Client: The target is ubiquitin-like protein NEDD8-like protein 2 from Dictyostelium: MNINLQFHSTGKRTELNFDETDKIELIKNSIRIMEGINPQEQKLIFDGKVLKDTSTLKSCGIKDGSTISVLFEKSSNFLK

The starting nanobody is: QVQLQESGGGLVQAGGSLRLSCAASGSVSRIKGAGWYRQAPGKQREFVAISLEWGNDYAGSVKGRFTISRDNAKNTVYLQMNSLEPEDTAVYYCNVGIESSLYWGQGTQVTVSA

In silico complex, binder last:
């Protein structure tokens, strides 16, 4: 299913494909690849709730075309 | 515009080694990051390894056995898998971040027999 990521800090919107049985942590690792931000510095929000890494997309009520808000929490940057 | 071609999977006995390749072709600019994931039958897709410009990271179950690497001149990402165990049996997927887009490979089967 296709999921929209809305990045709060940049206003960027990106569409990614996942399966409903995938865990939230897979989304965070995909963001890690694109943005270089560690999953523990990411906050994903859907329907007013902060999503848990171990939850599946289905269990969070996420469906094809859903939009997830992505916030990056301040922390030490990953530098070499 | 970008296509990923995975290769290197197959059948191997426990203790053996395989090297997976994931080649990006098409309108490929600089690869910002890449990852490997795997899905065993009836299980969820799980993280294996990630390569970023400033370093690599691995799932705990594969640390010391698997190594992710990249050849940016060839736009290719590798996963060297050593000391394979039957529990490593899965379809392995690469993904690659180019600019603001994320691309997935089609998957390659790795089967480790006891």
């Amino acid at each position: 299913m296709n999921i929209n990521l809305q990045f709060h800090s940049t206003g960027k919107r990106t569409e990614l494909n996942f399966d409903e049985t995938d865990k939230i942590e897979l989304i965070k690792n995909s963001i890690r690849i694109m943005e270089g931000i560690n999953p523990q510095e990411q906050k994903l929000i859907f329907d007013g709730k902060v999503l848990k890494d171990t939850s599946t997309l289905k269990s969070c009520g996420i469906k094809d075309g859903s939009t997830i808000s992505v916030l990056f929490e301040k922390s030490s940057n990953f530098l070499k | 515009q970008v296509q990923l071609q995975e290769s290197g999977g197959g059948l191997v006995q426990a203790g053996g080694s395989l090297r997976l390749s994931c080649a990006a072709s098409g309108s490929v600019s600089r690869i910002k990051g890449a990852g490997w994931y795997r899905q065993a039958p009836g299980k969820q897709r799980e993280f294996v390894a990630i390569s970023l410009e400033w370093g690599n990271d691995y799932a705990g179950s594969v640390k010391g056995r698997f190594t992710i690497s990249r050849d940016n001149a060839k736009n290719t990402v590798y996963l060297q898998m050593n000391s394979l165990e039957p529990e490593d049996t899965a379809v392995y997927y690469c993904n690659v971040g180019i600019e603001s887009s994320l691309y997935w490979g089609q998957g390659t089967q790795v089967t480790v027999s006891a």

Consultant: Every structure and binding effect here is computed, not measured.

Client: Numbering sequentially, binder Leu52 in CDR2 rests against the target's Arg32. If we make Leu52→Glu, do we lose affinity?

Consultant: No, predicted affinity is kept. Glu52 forms a salt bridge with Arg32, but binder Asp57 stops packing on that arginine, so gains and losses may cancel. The parent stays.

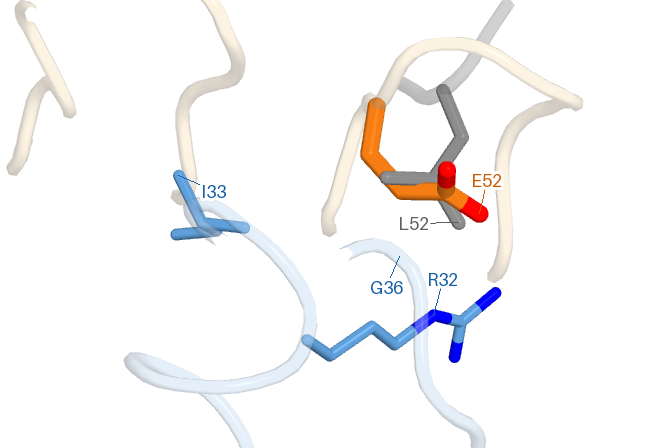
Leu52→Glu near target Arg32, Ile33 and Gly36, with the old side chain gray, the new one orange and target residues blue. In every panel, a dashed line is a polar contact in that particular model; only those that persist from model to model count as bonds in the text.

Client: Gly35 in CDR1 grazes the target's Ile33. After Gly35→Tyr, does the binder bind more or less avidly?

Consultant: Less avidly, the prediction suggests. No reliable binding pose emerges, perhaps because the ring is too bulky here.

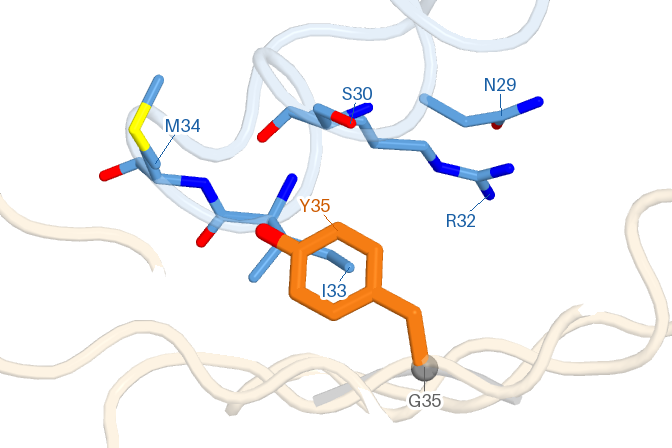
Gly35→Tyr, overlaid on the parent's pose, near target Asn29, Arg32 and Ile33.

Client: Val96 in CDR3 also skims target Ile33. Which direction does binding move with Val96→Thr?

Consultant: Nowhere; predicted binding stays flat. Threonine has a similar shape and the same marginal contact, so its hydroxyl probably adds little. We keep valine.

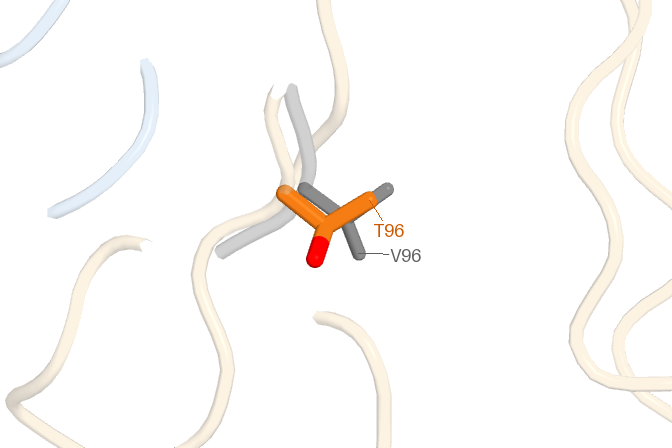
Val96→Thr, with no target residue close enough to draw.

Client: Ala34 and Gly35 in CDR1 brush target Ile33, while Leu102 in CDR3 lies against target Leu16, Ser30, Ile33 and Met34. Do Ala34→Arg, Gly35→Arg and Leu102→Ile together disrupt association?

Consultant: Yes, predicted association is disrupted, and the pose becomes uncertain. Two long, charged side chains may suit this largely hydrophobic patch poorly, but no single mutation can be blamed.

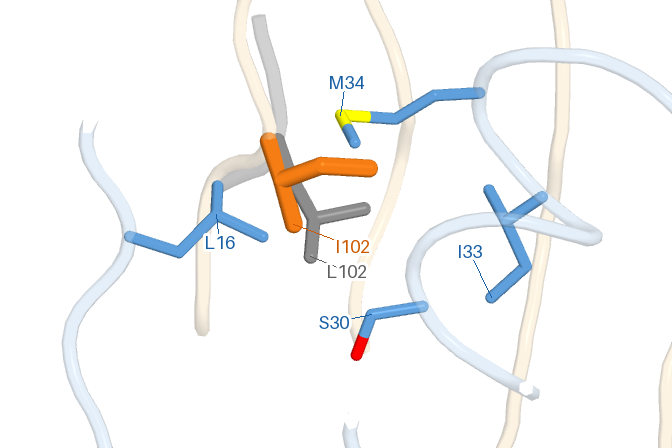
Leu102→Ile, overlaid on the parent's pose, near target Leu16, Ser30, Ile33 and Met34.

Client: Ser101 in CDR3 only just reaches the target's Met34. Is the interaction likely to be reinforced by Ser101→Glu?

Consultant: No, it is predicted to be undermined. With no dependable pose, the contacts cannot explain why, though a charge near methionine may be unwelcome.

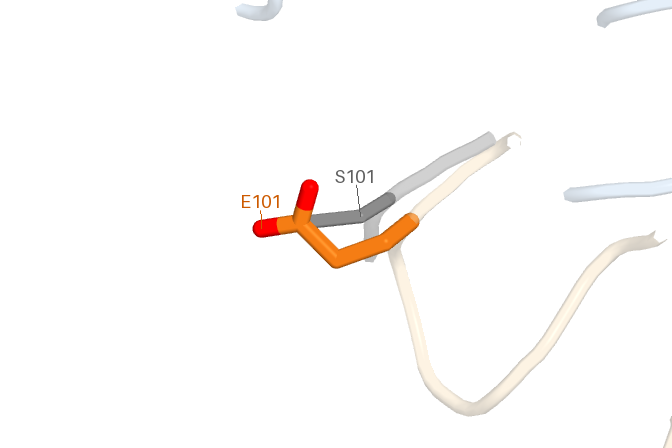
Ser101→Glu, with no target residue near enough to show.

Client: Asn56 in CDR2 has no steady contact, Gly97 in CDR3 grazes target Ile33, and Leu102 covers the patch around it. How should the variant with Asn56→Asp, Gly97→Tyr and Leu102→Phe rank against the parent?

Consultant: Above it in predicted binding, so it becomes the parent. Tyr97 packs on target Ile33 and Met34, Phe102 keeps leucine's partners, and Asp56 still makes no steady contact. In the binder's framework, Arg45 gains a salt bridge to target Asp19, and Trp104 meets target Phe18. The two rings plausibly cover the hydrophobic surface more fully, though this variant cannot divide the credit.

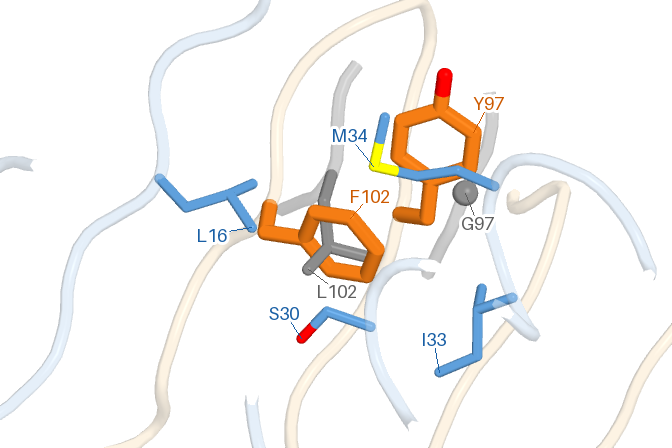
Leu102→Phe and Gly97→Tyr near target Leu16, Ser30, Ile33 and Met34.

Client: Gly33 in CDR1 sits at the edge of the target's Ile33. If we make Gly33→Ala, do we lose affinity?

Consultant: Yes, predicted affinity falls sharply, and no convincing pose remains. Even a methyl group may crowd this spot, or the loop may need a backbone shape that favors glycine.

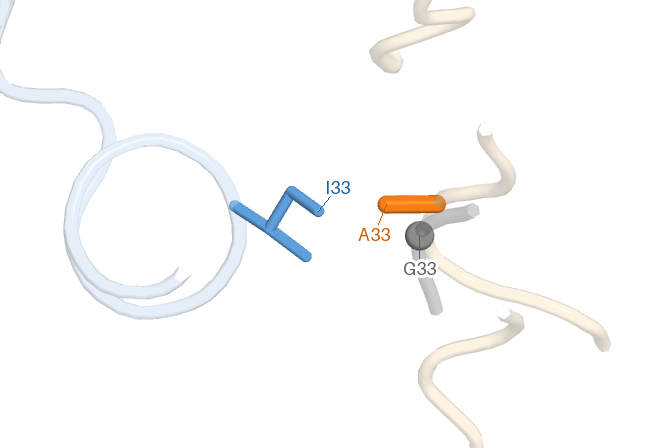
Gly33→Ala beside target Ile33.

Client: Binder Phe102 contacts target Leu16, Ser30, Ile33 and Met34. After Phe102→Val, is binding more or less avid?

Consultant: Less avid, according to the prediction, with no settled pose. Valine is hydrophobic too, but probably too short to span those residues.

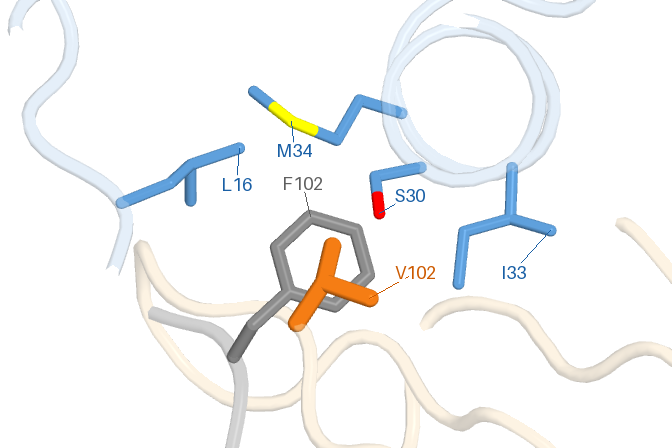
Phe102→Val near target Leu16, Ser30, Ile33 and Met34.

Client: Binder Leu52 now lies against target Arg32 and Ile33. Which direction does binding move with Leu52→Tyr?

Consultant: Steeply upward in the prediction, and this is the new parent. Tyr52 keeps both contacts and adds a hydrogen bond to Arg32, while binder Trp54 gains contact with target Glu35. Tyrosine seems to suit this spot by offering both a broad packing surface and a polar group, where glutamate's charge brought no net gain.

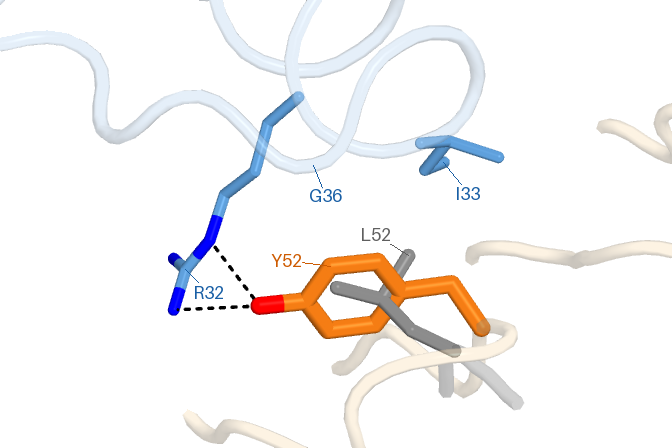
Leu52→Tyr near target Arg32, Ile33 and Gly36.

Client: Binder Phe102 still covers target Leu16, Ser30, Ile33 and Met34. Does going back with Phe102→Leu disrupt association?

Consultant: Yes, predicted association is badly disrupted. Leu102 holds only target Leu16, and the binder loses both Arg45's salt bridge to Asp19 and Tyr52's hydrogen bond to Arg32. This single mutation shows that phenylalanine matters in the present parent, perhaps by seating the whole interface.

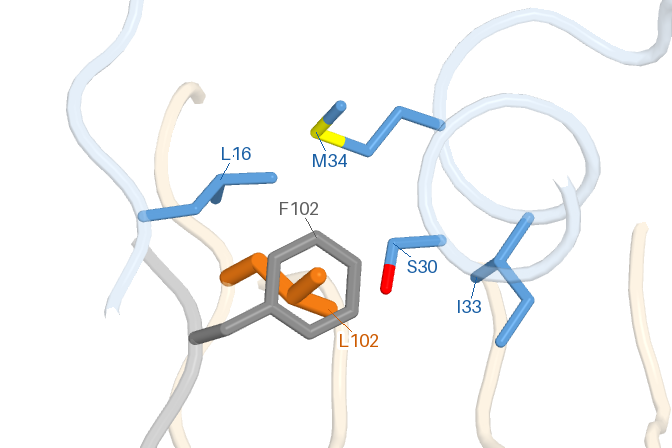
Phe102→Leu near target Leu16, Ser30, Ile33 and Met34.

Client: Ile50 in CDR2 packs against target Arg32 and Ile33, Asn95 in CDR3 skims target Ser30, and Phe102 covers its hydrophobic patch. Are Ile50→Leu, Asn95→Thr and Phe102→His likely to reinforce the interaction?

Consultant: No, it is predicted to be severely undermined. Leu50 adds target Asn29 to its contacts, but Thr95 has no steady partner, and His102 merely brushes target Asn17 and Ser30. A more polar ring leaving the patch is a plausible cause, though the other mutations may contribute.

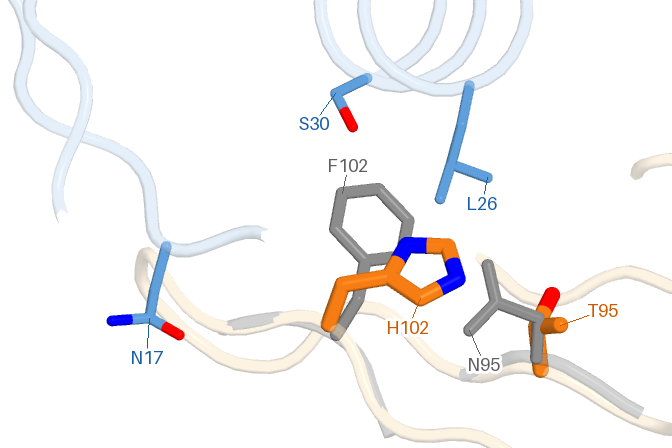
Phe102→His and Asn95→Thr near target Asn17, Leu26 and Ser30, with the parent overlaid on the new pose.

Client: Binder Ile50 touches target Arg32 and Ile33, Asp57 in CDR2 forms a salt bridge with Arg32, and Tyr97 rests on target Ile33 and Met34. How should Ile50→Pro, Asp57→Ser and Tyr97→Gly together rank against the parent?

Consultant: Far below it in predicted binding, without a trustworthy pose. The variant removes a charge and a ring, and proline may distort the strand. Their separate costs are unknown.

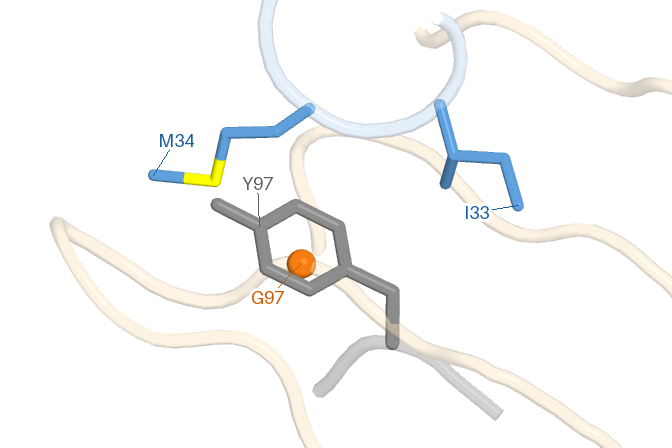
Tyr97→Gly beside target Ile33 and Met34.

Client: Binder Gly35 still makes only glancing contact with target Ile33. If we make Gly35→Val, do we lose affinity?

Consultant: No, we are predicted to gain it, and Val35 is carried forward. It packs on Ile33, and binder Tyr37 gains a hydrogen bond to the backbone of target Leu26, although Asp57 loses its packing on Arg32. A compact hydrophobic group probably fills a gap too small for tyrosine.

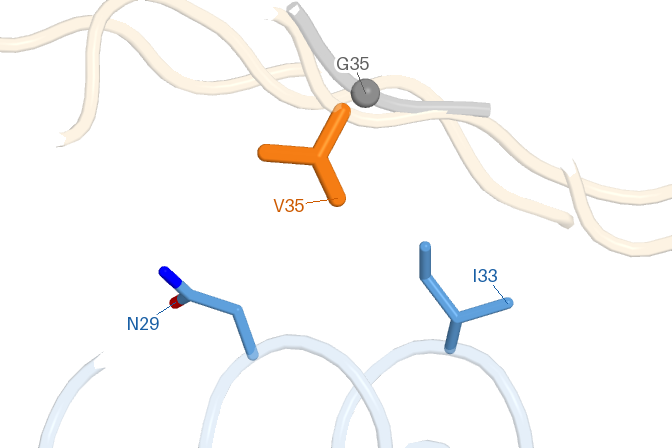
Gly35→Val near target Asn29 and Ile33.

Client: Binder Ile50 sits against target Arg32 and Ile33. After Ile50→Tyr, does the binder bind more or less avidly?

Consultant: Less avidly, it seems from the prediction. Tyr50 keeps both partners, reaches target Asn29 and hydrogen-bonds to Arg32, so the contacts do not explain the decline. Added contacts need not mean a better fit.

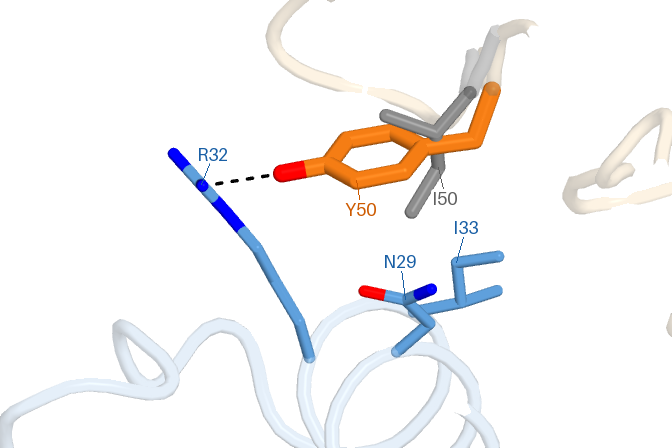
Ile50→Tyr near target Asn29, Arg32 and Ile33.

Client: Binder Gly33 lightly touches target Ile33. Which direction does binding move with Gly33→Asn?

Consultant: Far downward in the prediction, with no reliable pose. A polar side chain fares as badly as alanine, suggesting that the position needs glycine's small size or flexibility.

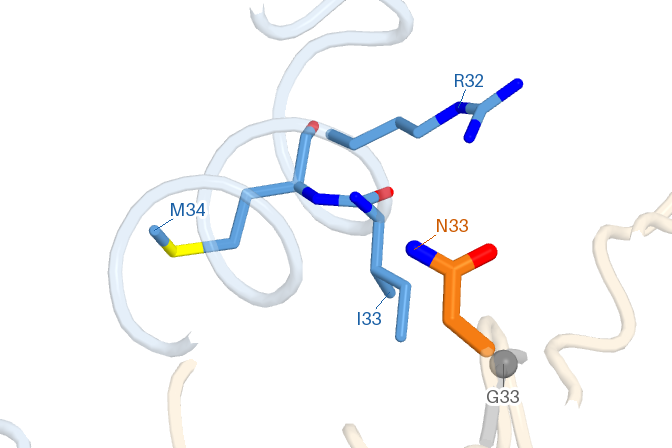
Gly33→Asn, overlaid on the parent's pose, near target Arg32, Ile33 and Met34.

Client: Binder Val35 packs on target Ile33, Asn95 grazes target Ser30, and Tyr97 meets target Ile33 and Met34. Do Val35→Phe, Asn95→Ser and Tyr97→Leu disrupt association?

Consultant: Yes, predicted association is heavily disrupted. Phe35 reaches target Asn29 as well, but Leu97 loses Met34 and Ser95 has no steady contact. Binder Tyr37 loses its backbone hydrogen bond, and Arg45 its salt bridges to target Asp19 and Asp22. Redistributing bulk may shift the binder, but no one mutation is singled out.

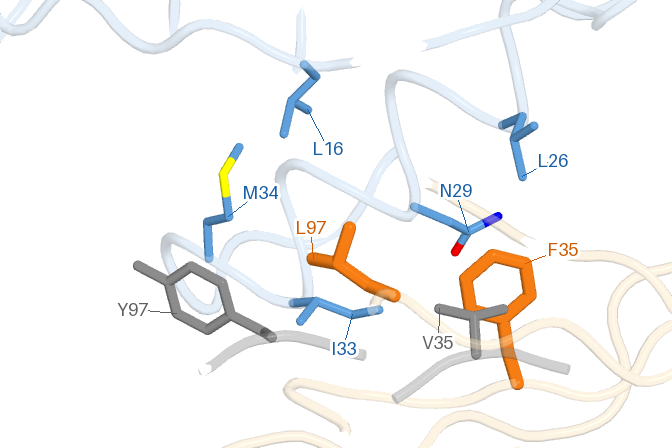
Val35→Phe and Tyr97→Leu near target Leu26, Asn29, Ile33 and Met34.

Client: Which design is best overall?

Consultant: The one combining Gly35→Val, Leu52→Tyr, Asn56→Asp, Gly97→Tyr and Leu102→Phe. It has a confidently modelled interface and is predicted to bind far better than the start: QVQLQESGGGLVQAGGSLRLSCAASGSVSRIKGAVWYRQAPGKQREFVAISYEWGDDYAGSVKGRFTISRDNAKNTVYLQMNSLEPEDTAVYYCNVYIESSFYWGQGTQVTVSA

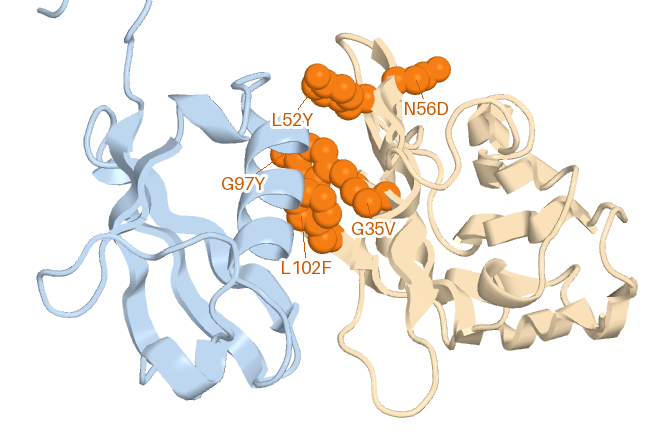
The final complex, with the target pale blue, the binder pale orange and side chains that differ from the start as orange spheres.

Client: What does this target want from a binder?

Consultant: The predictions favor close hydrophobic cover of the target's helix around Ile33 and Met34. On the binder, that means phenylalanine at 102, reaching across to target Leu16, compact valine at 35 and isoleucine at 50. Tyrosine at 97 joins them, though it is never tested alone. Target Arg32 is best met by Tyr52's ring and hydrogen bond, alongside Asp57's salt bridge.

The binder's framework contributes too: Arg45 pairs with target Asp19 and Asp22, Tyr37 hydrogen-bonds to target Asn29 and the Leu26 backbone, and Trp104 packs on target Phe18.

The predictions favor keeping glycine at binder position 33, and avoiding smaller or more polar residues at 102, large rings at 35 and 50, and glutamate at 101.